The target was a universal stress protein from Gammaproteobacteria.

Target sequence: MSESDDLPPLLLCLDLEAGSRELACEAARYAARCHMPVRVVHVLQSPLDRRDRAGRLERLQALCHKLLPEVPETHIHLEEGVPEECIVAVAEHYSTGPILLGRRRRQTVERIYVGSTTSAVISLAQRPVLVIPLPVDHP

Starting nanobody (VHH), numbered sequentially along the chain: DVQLQASGGGSVQAGGSLRLSCVASQNISSFYGVGWYRQVPGSQRERVALIIGSLIKYAGSVEGRFTISRDNAKNSIYLQMNNLKPEDSAVYYCRAYKGRDYWGQGTQVTVSS

Predicted complex (target, then binder):
Amino acid sequence: MSESDDLPPLLLCLDLEAGSRELACEAARYAARCHMPVRVVHVLQSPLDRRDRAGRLERLQALCHKLLPEVPETHIHLEEGVPEECIVAVAEHYSTGPILLGRRRRQTVERIYVGSTTSAVISLAQRPVLVIPLPVDHP
Amino acid sequence: DVQLQASGGGSVQAGGSLRLSCVASQNISSFYGVGWYRQVPGSQRERVALIIGSLIKYAGSVEGRFTISRDNAKNSIYLQMNNLKPEDSAVYYCRAYKGRDYWGQGTQVTVSS
């Protein structure tokens, strides 16, 4: 059994909302420290989002080019469907390492809020899930 | 484009069994995930069973009674439903996922007391 030089990639999950840049930076730092490749996934859930697929892809690629320049375009995945299912499907198909997700703290709630996508990924996945707290932003 | 044709629904008494089938127009071995969903009129569509890679998951209300499977040679996805209850009555939809999701047209299951 040979040791592989290629670790399973970190799977970065971006919703392209507030905090996505910070999450991408955290993914870059984590991947560099651990010598891991990165794969990126963004899921188009609603019909309106799917109708703007090209615009969403441009935004995703621009963010990755700026913050994750080492990630090749073949490792940037734009999927359509149920977010947690798409995320886990990409992880299974490419045999990724940890799934990296962000979470946002609600300003009026003392407990840490865990969104429905994050909860569902944790329930479905059989690999590590890293949940990064993101700053509270107002639109 | 991928076409899915669901069949196998019908009427059955409580405690009975049905086997749903879903035939795809393309080789299903290339799909990242497959599943069954159900919907009662006026309610949200609910996830029943999934296969994603090596992972198989069931809704709590059907675990132990329903079994999802796939047959790549027949391009088919199945849902074996045992010990059916009236609350299992719904339209059942198959779904396949490869980069985007595809849905069957649905098949009605009616379970009488």

Every structure and binding effect described here was computed, not measured.

Trial 1 made Y97H/R100Y in the binder's CDR3 and underperformed the starting design in silico. Tyr97 had hydrogen-bonded to target Glu79 and rested against Cys86 and Ala89, while binder Arg100 had formed a salt bridge with target Glu80. The variant could not be placed reliably. A shorter ring at 97 or the missing positive charge at 100 could each have been responsible.

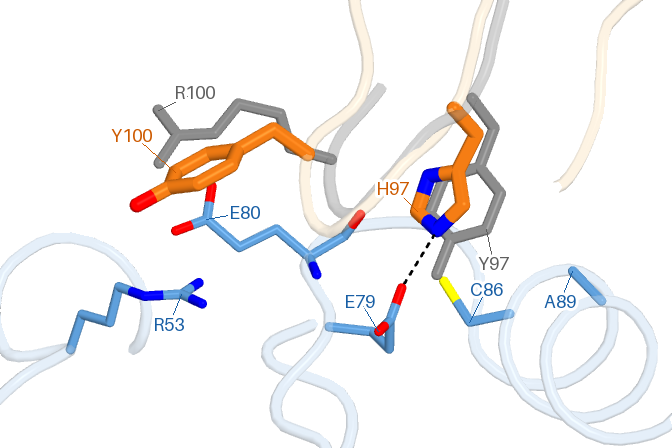
Y97H/R100Y, with old side chains in gray, new ones in orange, and target Arg53, Glu79, Glu80, Cys86 and Ala89 in blue. Each close-up shows one of several predicted models, with close polar atoms joined by dashes; only those that persist from model to model count as bonds in the text.

Trial 2, R95Y/G99R in CDR3, gave a large predicted loss. Binder Arg95 had paired with target Glu85, and binder Gly99 had made a backbone-to-backbone hydrogen bond with target Glu80. No dependable pose emerged. A long side chain in place of glycine may have disturbed that backbone pairing, but the two edits were not separated.

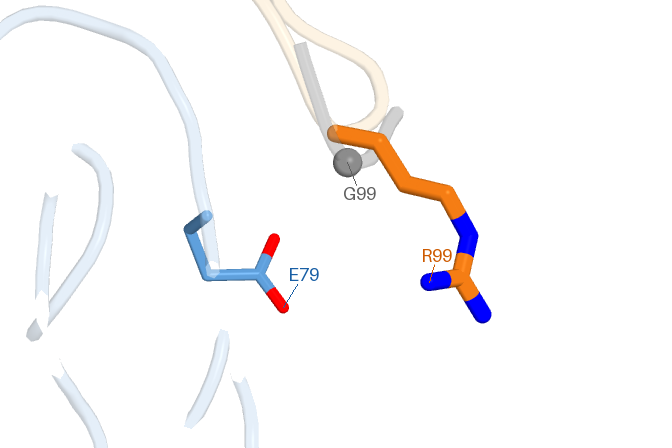
The G99R edit with target Glu79.

In trial 3, I52N in CDR2, the modelled interface deteriorated sharply. Ile52 had lain against Glu85, Val88, Ala89 and Glu92 along a target helix, and with asparagine the binding geometry became uncertain. A polar amide was probably a poor match for the hydrophobic patch formed by the valine and alanine.

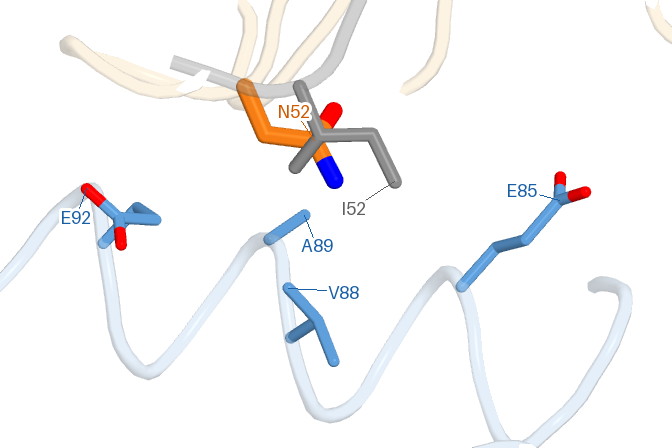
I52N with target Glu85, Val88, Ala89 and Glu92.

Trial 4 combined CDR1 and CDR2 edits, G33L/S54R, and underperformed in silico. Leu33 only grazed target Glu85 and Ala89, where glycine had made no steady contact. Ser54 had scarcely reached target Glu92, whereas Arg54 gave it a salt bridge and a backbone hydrogen bond but also approached target Arg127. Binder Tyr32 gained packing on Ala89, and binder Ile52 lost it on Glu85. Repulsion between the arginines, or the altered packing, may have outweighed the new bonds.

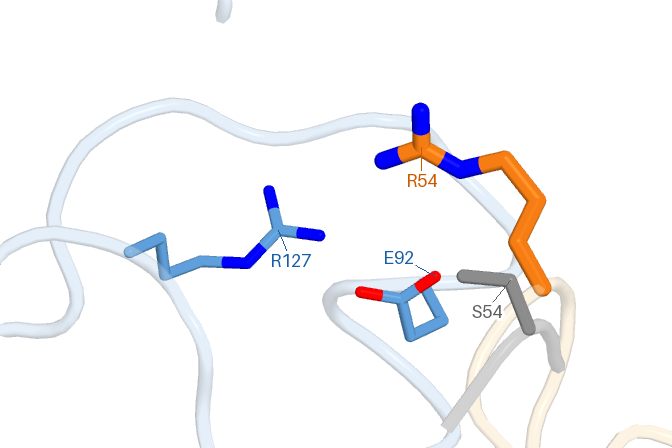
S54R with target Glu92 and Arg127.

Trial 5, Y32V/R100N, brought a large predicted loss. Tyr32 in CDR1 had leaned on target His93, and Arg100 in CDR3 had complemented the charge of target Glu80. Both side chains became shorter, but without a trustworthy model of the complex neither edit could be singled out.

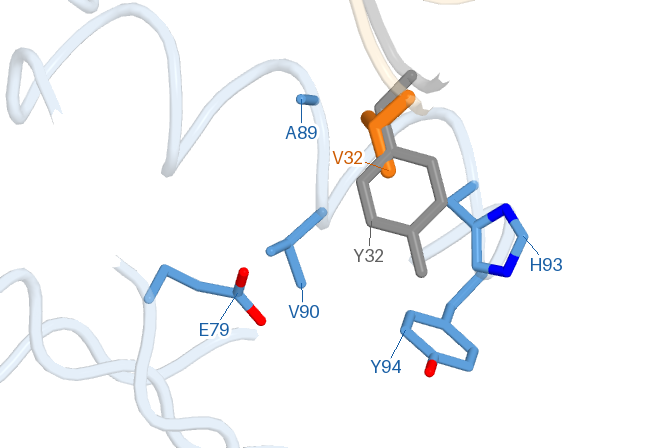
Y32V with target Glu79, Ala89, Val90, His93 and Tyr94.

Trial 6 introduced L50F/K57L in CDR2 and underperformed by a wide margin in silico. Leu50 had packed against target Glu85, while binder Lys57 had lain along target Leu124 and hydrogen-bonded to the backbone of Ser123. The variant found no convincing placement. A leucine side chain cannot donate that bond, and the ring at 50 may have fitted poorly.

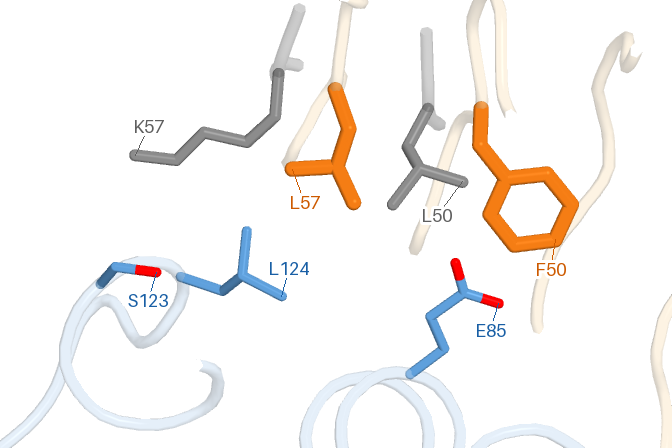
L50F/K57L with target Glu85, Ser123 and Leu124.

With L55N/K57D in trial 7, the modelled interface deteriorated severely. Binder Leu55 had contacted target Glu92 and Gln126, and the new CDR2 residues could not be located against the target with confidence. Plausible causes were the loss of hydrophobic surface at 55 and a short, negative aspartate at 57 facing an already acidic site.

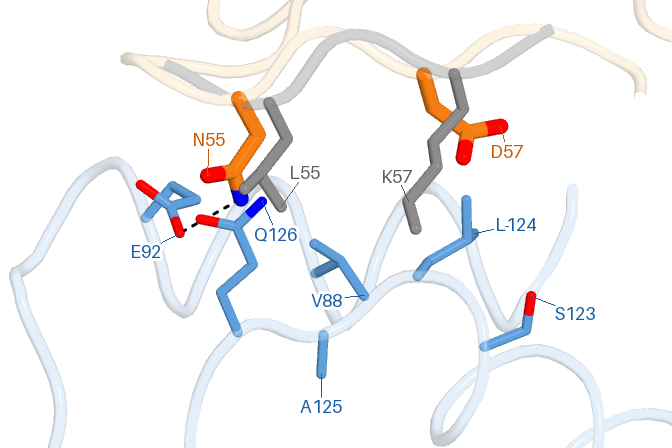
L55N/K57D with target Val88, Glu92 and Ser123 through Gln126.

Trial 8, S54H/R95L, also produced a large predicted loss. Binder Ser54 had only brushed target Glu92, and leucine at 95 could not reproduce arginine's salt bridge to target Glu85. The pose was too uncertain to show whether either change mattered alone. The starting design remained the baseline.

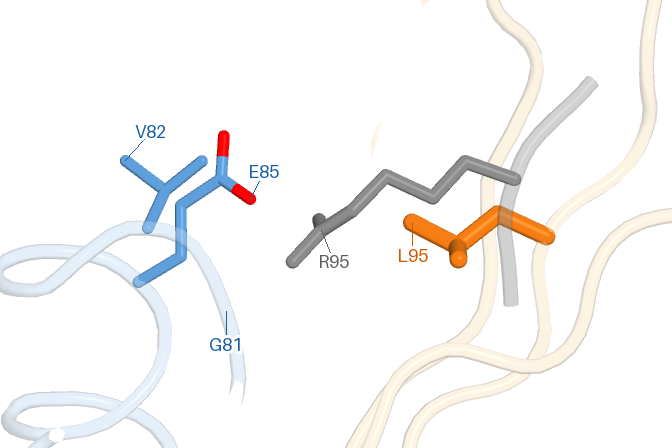
R95L with target Gly81, Val82 and Glu85.

Trial 9 exchanged two CDR2 side chains for their isomers, I52L/L55I, and outperformed the baseline in silico. Leu52 kept only target Val88 from isoleucine's broader footprint. Ile55 retained target Glu92 and Gln126 and added Ala125, while the unedited binder Ser54 gained side-chain and backbone hydrogen bonds to Glu92. Moving a branch point may have seated the loop better while preserving its hydrophobic character. Both edits entered the baseline.

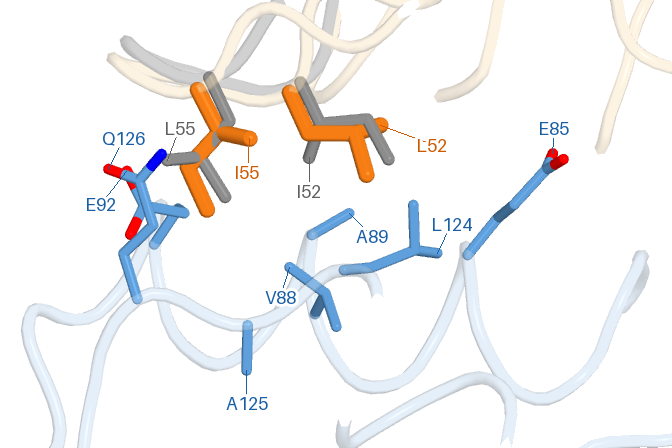
I52L/L55I with target Glu85, Val88, Ala89, Glu92 and Leu124 through Gln126.

Trial 10, L50Y, underperformed the new baseline in silico. Leu50 had packed against target Glu85 and Leu124, but tyrosine only skimmed them. Binder Leu52 picked up Glu85 and binder Ile55 picked up Leu124, without making up the difference. The position appeared to suit a compact aliphatic side chain better than a rigid aromatic one.

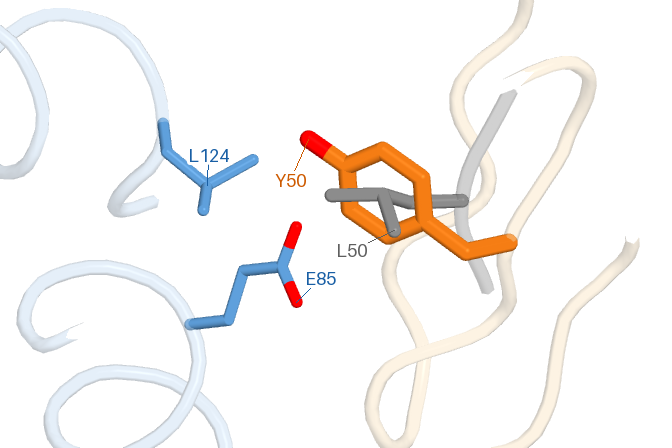
L50Y with target Glu85 and Leu124.

Trial 11 made the reversion L52I, and the modelled interface held level. Isoleucine again spread from target Val88 to Glu85, Ala89 and Glu92, while binder Ser54 lost its backbone hydrogen bond to Glu92. The isomers thus seemed interchangeable at 52, pointing to L55I as the source of the predicted gain in trial 9. The baseline kept Leu52.

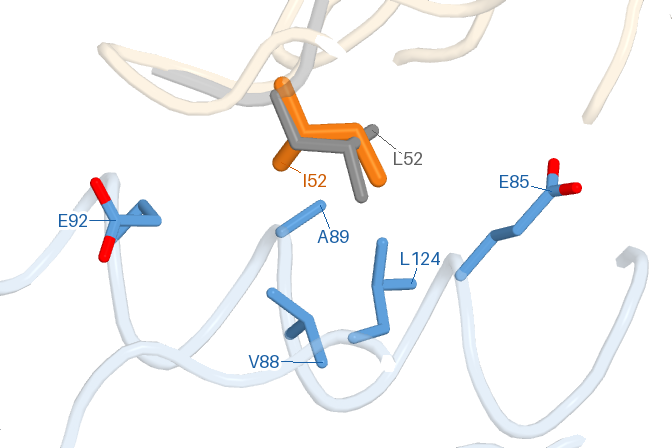
L52I with target Glu85, Val88, Ala89, Glu92 and Leu124.

Trial 12, S54T/I55E, resulted in a predicted loss. Thr54 kept a hydrogen bond to target Glu92 but not the backbone one. Glu55 still lay against target Glu92 and Gln126, now placing one carboxylate beside another, a likely source of repulsion, although the edit was not tested alone. New contacts from binder Tyr32, Leu52 and Gly99 to target Tyr94, Ala89 and Arg53, respectively, did not compensate.

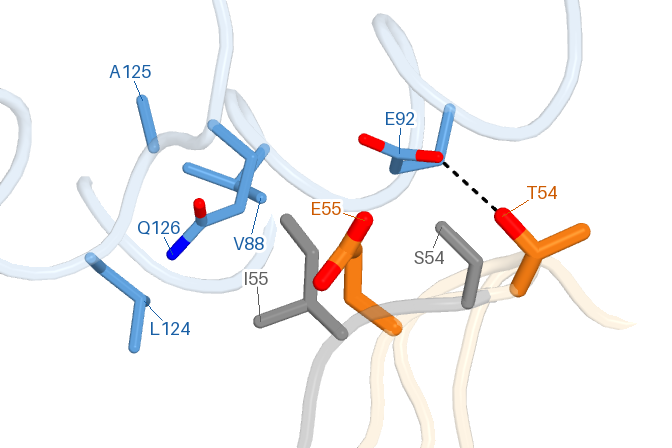
S54T/I55E with target Val88, Glu92, Leu124, Ala125 and Gln126.

Trial 13 applied K57Y/R95N and heavily underperformed in silico. In the baseline, Lys57 had rested on target Leu124 and Arg95 had paired with target Glu85. No reliable complex was obtained. Removing two positive charges near an acidic surface may have contributed, as may the shapes of the replacements.

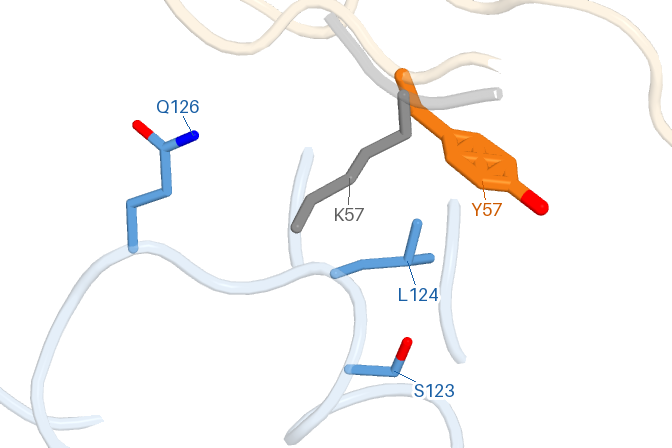
K57Y with target Ser123, Leu124 and Gln126.

After G53D in trial 14, the modelled interface deteriorated. This CDR2 glycine had made only glancing contact with target Glu92. Aspartate pressed against that glutamate, and binder Ser54 lost its backbone hydrogen bond to it. As in trial 12, a negative charge beside Glu92 appeared unfavorable, this time with no second edit to confuse the reading.

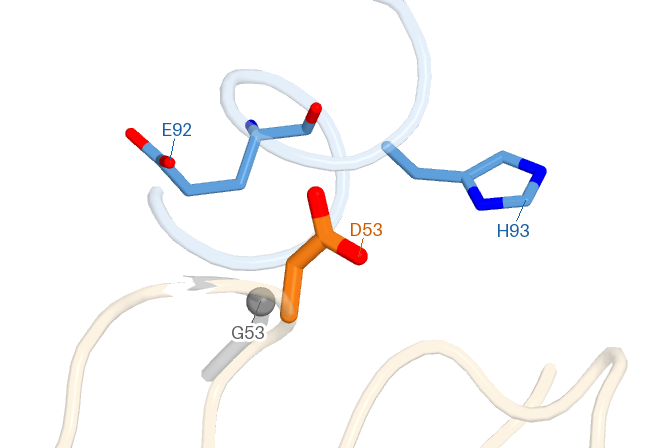
G53D with target Glu92 and His93.

Trial 15, Y32W in CDR1, yielded a predicted gain. Tyrosine had packed only against target His93, whereas tryptophan covered Ala89, Val90, His93 and Tyr94. The broad indole ring seemed to fit this partly aliphatic, partly aromatic stretch of helix better than the phenol had. Trp32 was carried into the baseline.

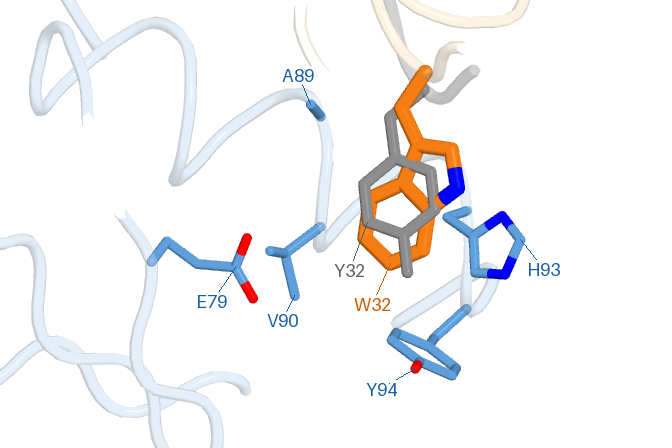
Y32W with target Glu79, Ala89, Val90, His93 and Tyr94.

Trial 16 made L52F and greatly underperformed in silico. Phenylalanine touched target Glu85 and Val88, just as Leu52 did in this baseline, but binder Ser54 lost its hydrogen bonding to target Glu92. The bulkier ring may have displaced the neighboring loop, though the contacts alone did not explain the size of the drop.

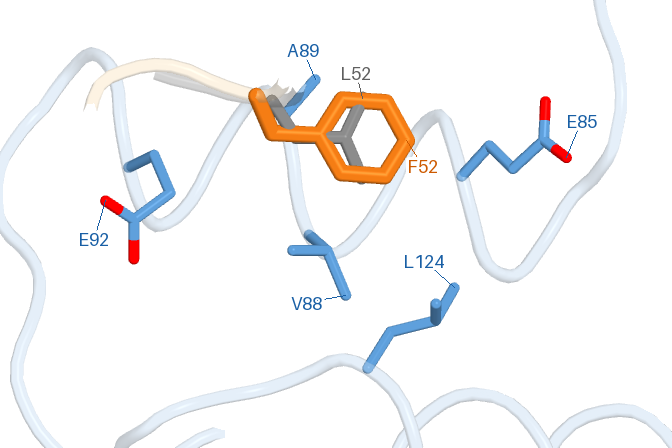
L52F with target Glu85, Val88, Ala89, Glu92 and Leu124.

Trial 17, W32T, roughly matched the baseline in silico. Threonine retained only target His93 from tryptophan's patch. Binder Tyr97 also changed partners, giving up target Glu79 and Ala89 for hydrogen bonds to Glu85 and the backbone of Val82, and binder Ile55 gained contact with target Ala125. These adjustments may have offset the lost packing, so a large ring was apparently not the only workable choice at 32. The baseline kept Trp32.

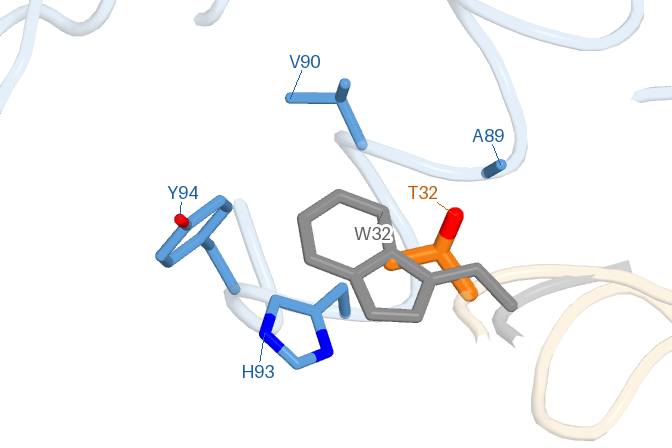
W32T with target Ala89, Val90, His93 and Tyr94.

In trial 18, L52I/R95P, the modelled interface improved. Ile52 added target Ala89 and Glu92 to leucine's contacts with Glu85 and Val88. Pro95 gave up the salt bridge to target Glu85 and made no steady target contact, while the binder's framework Tyr37 gained packing on that glutamate. Binder Ser54 lost its hydrogen bonds to Glu92. Because L52I had been neutral on an earlier baseline, proline may have helped, perhaps by stiffening the base of CDR3, but it was not tested alone. The Arg95 salt bridge was evidently dispensable here, so its removal could not be assumed to explain trials 2, 8 and 13. Both edits were kept.

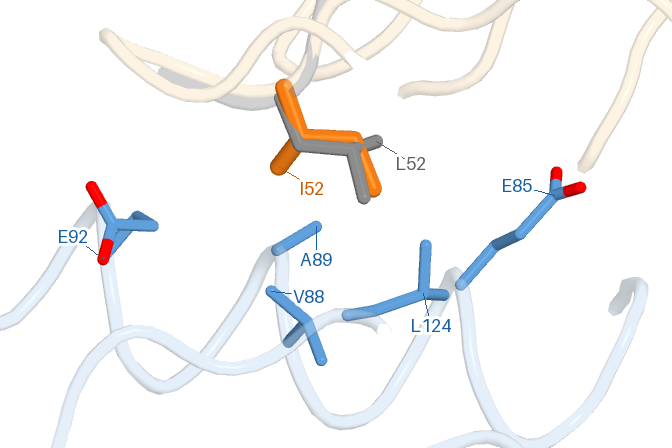
The L52I edit with target Glu85, Val88, Ala89, Glu92 and Leu124.

The design from trial 18 was the best overall. It far outperformed the start in silico, and its interface was predicted with confidence. With position 52 back at isoleucine, its net edits were Y32W/L55I/R95P.

Final sequence: DVQLQASGGGSVQAGGSLRLSCVASQNISSFWGVGWYRQVPGSQRERVALIIGSIIKYAGSVEGRFTISRDNAKNSIYLQMNNLKPEDSAVYYCPAYKGRDYWGQGTQVTVSS

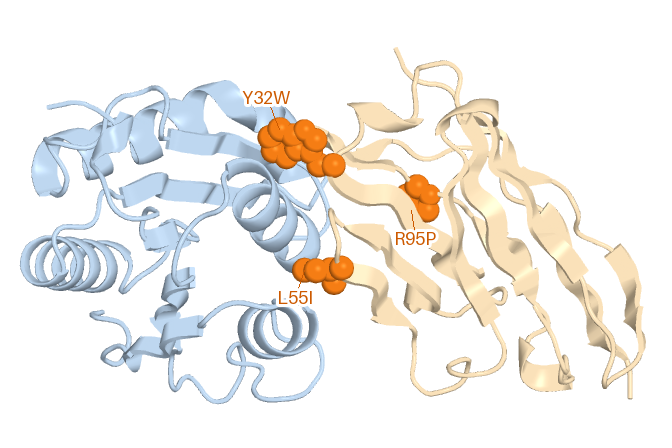
The whole final complex, with the target in pale blue, the binder in pale orange and side chains that differ from the start as orange spheres.

Overall, the predictions favored a binder that laid hydrophobic side chains along the target helix from Glu85 to Tyr94 and met the surrounding acids with polar or positive groups. In CDR2 this meant medium-sized aliphatic residues: leucine at 50, isoleucine or leucine at 52, and isoleucine at 55. At binder position 32, tryptophan covered the patch around target His93, although threonine did about as well.

The favored polar contacts came from residues retained throughout. Framework Tyr37 and Arg47 engaged target Glu85, with Arg47 also reaching Glu84, and binder Lys57 bonded to the backbone of target Ser123. In CDR3, Tyr97 bonded to target Glu79, the backbones of Gly99 and Asp101 paired with target Glu80, Arg100 packed against it, and Asp101 formed a salt bridge with target Arg50. None of these binder residues was edited alone, so their individual weights remained unknown. Position 95 did not need a charge when it held proline.

The predictions disfavored acidic residues beside target Glu92, as at binder positions 53 and probably 55, aromatic rings at 50 or 52, and a polar amide at 52. Every pair of edits that replaced binder Lys57, Tyr97, Gly99 or Arg100 also brought a predicted loss.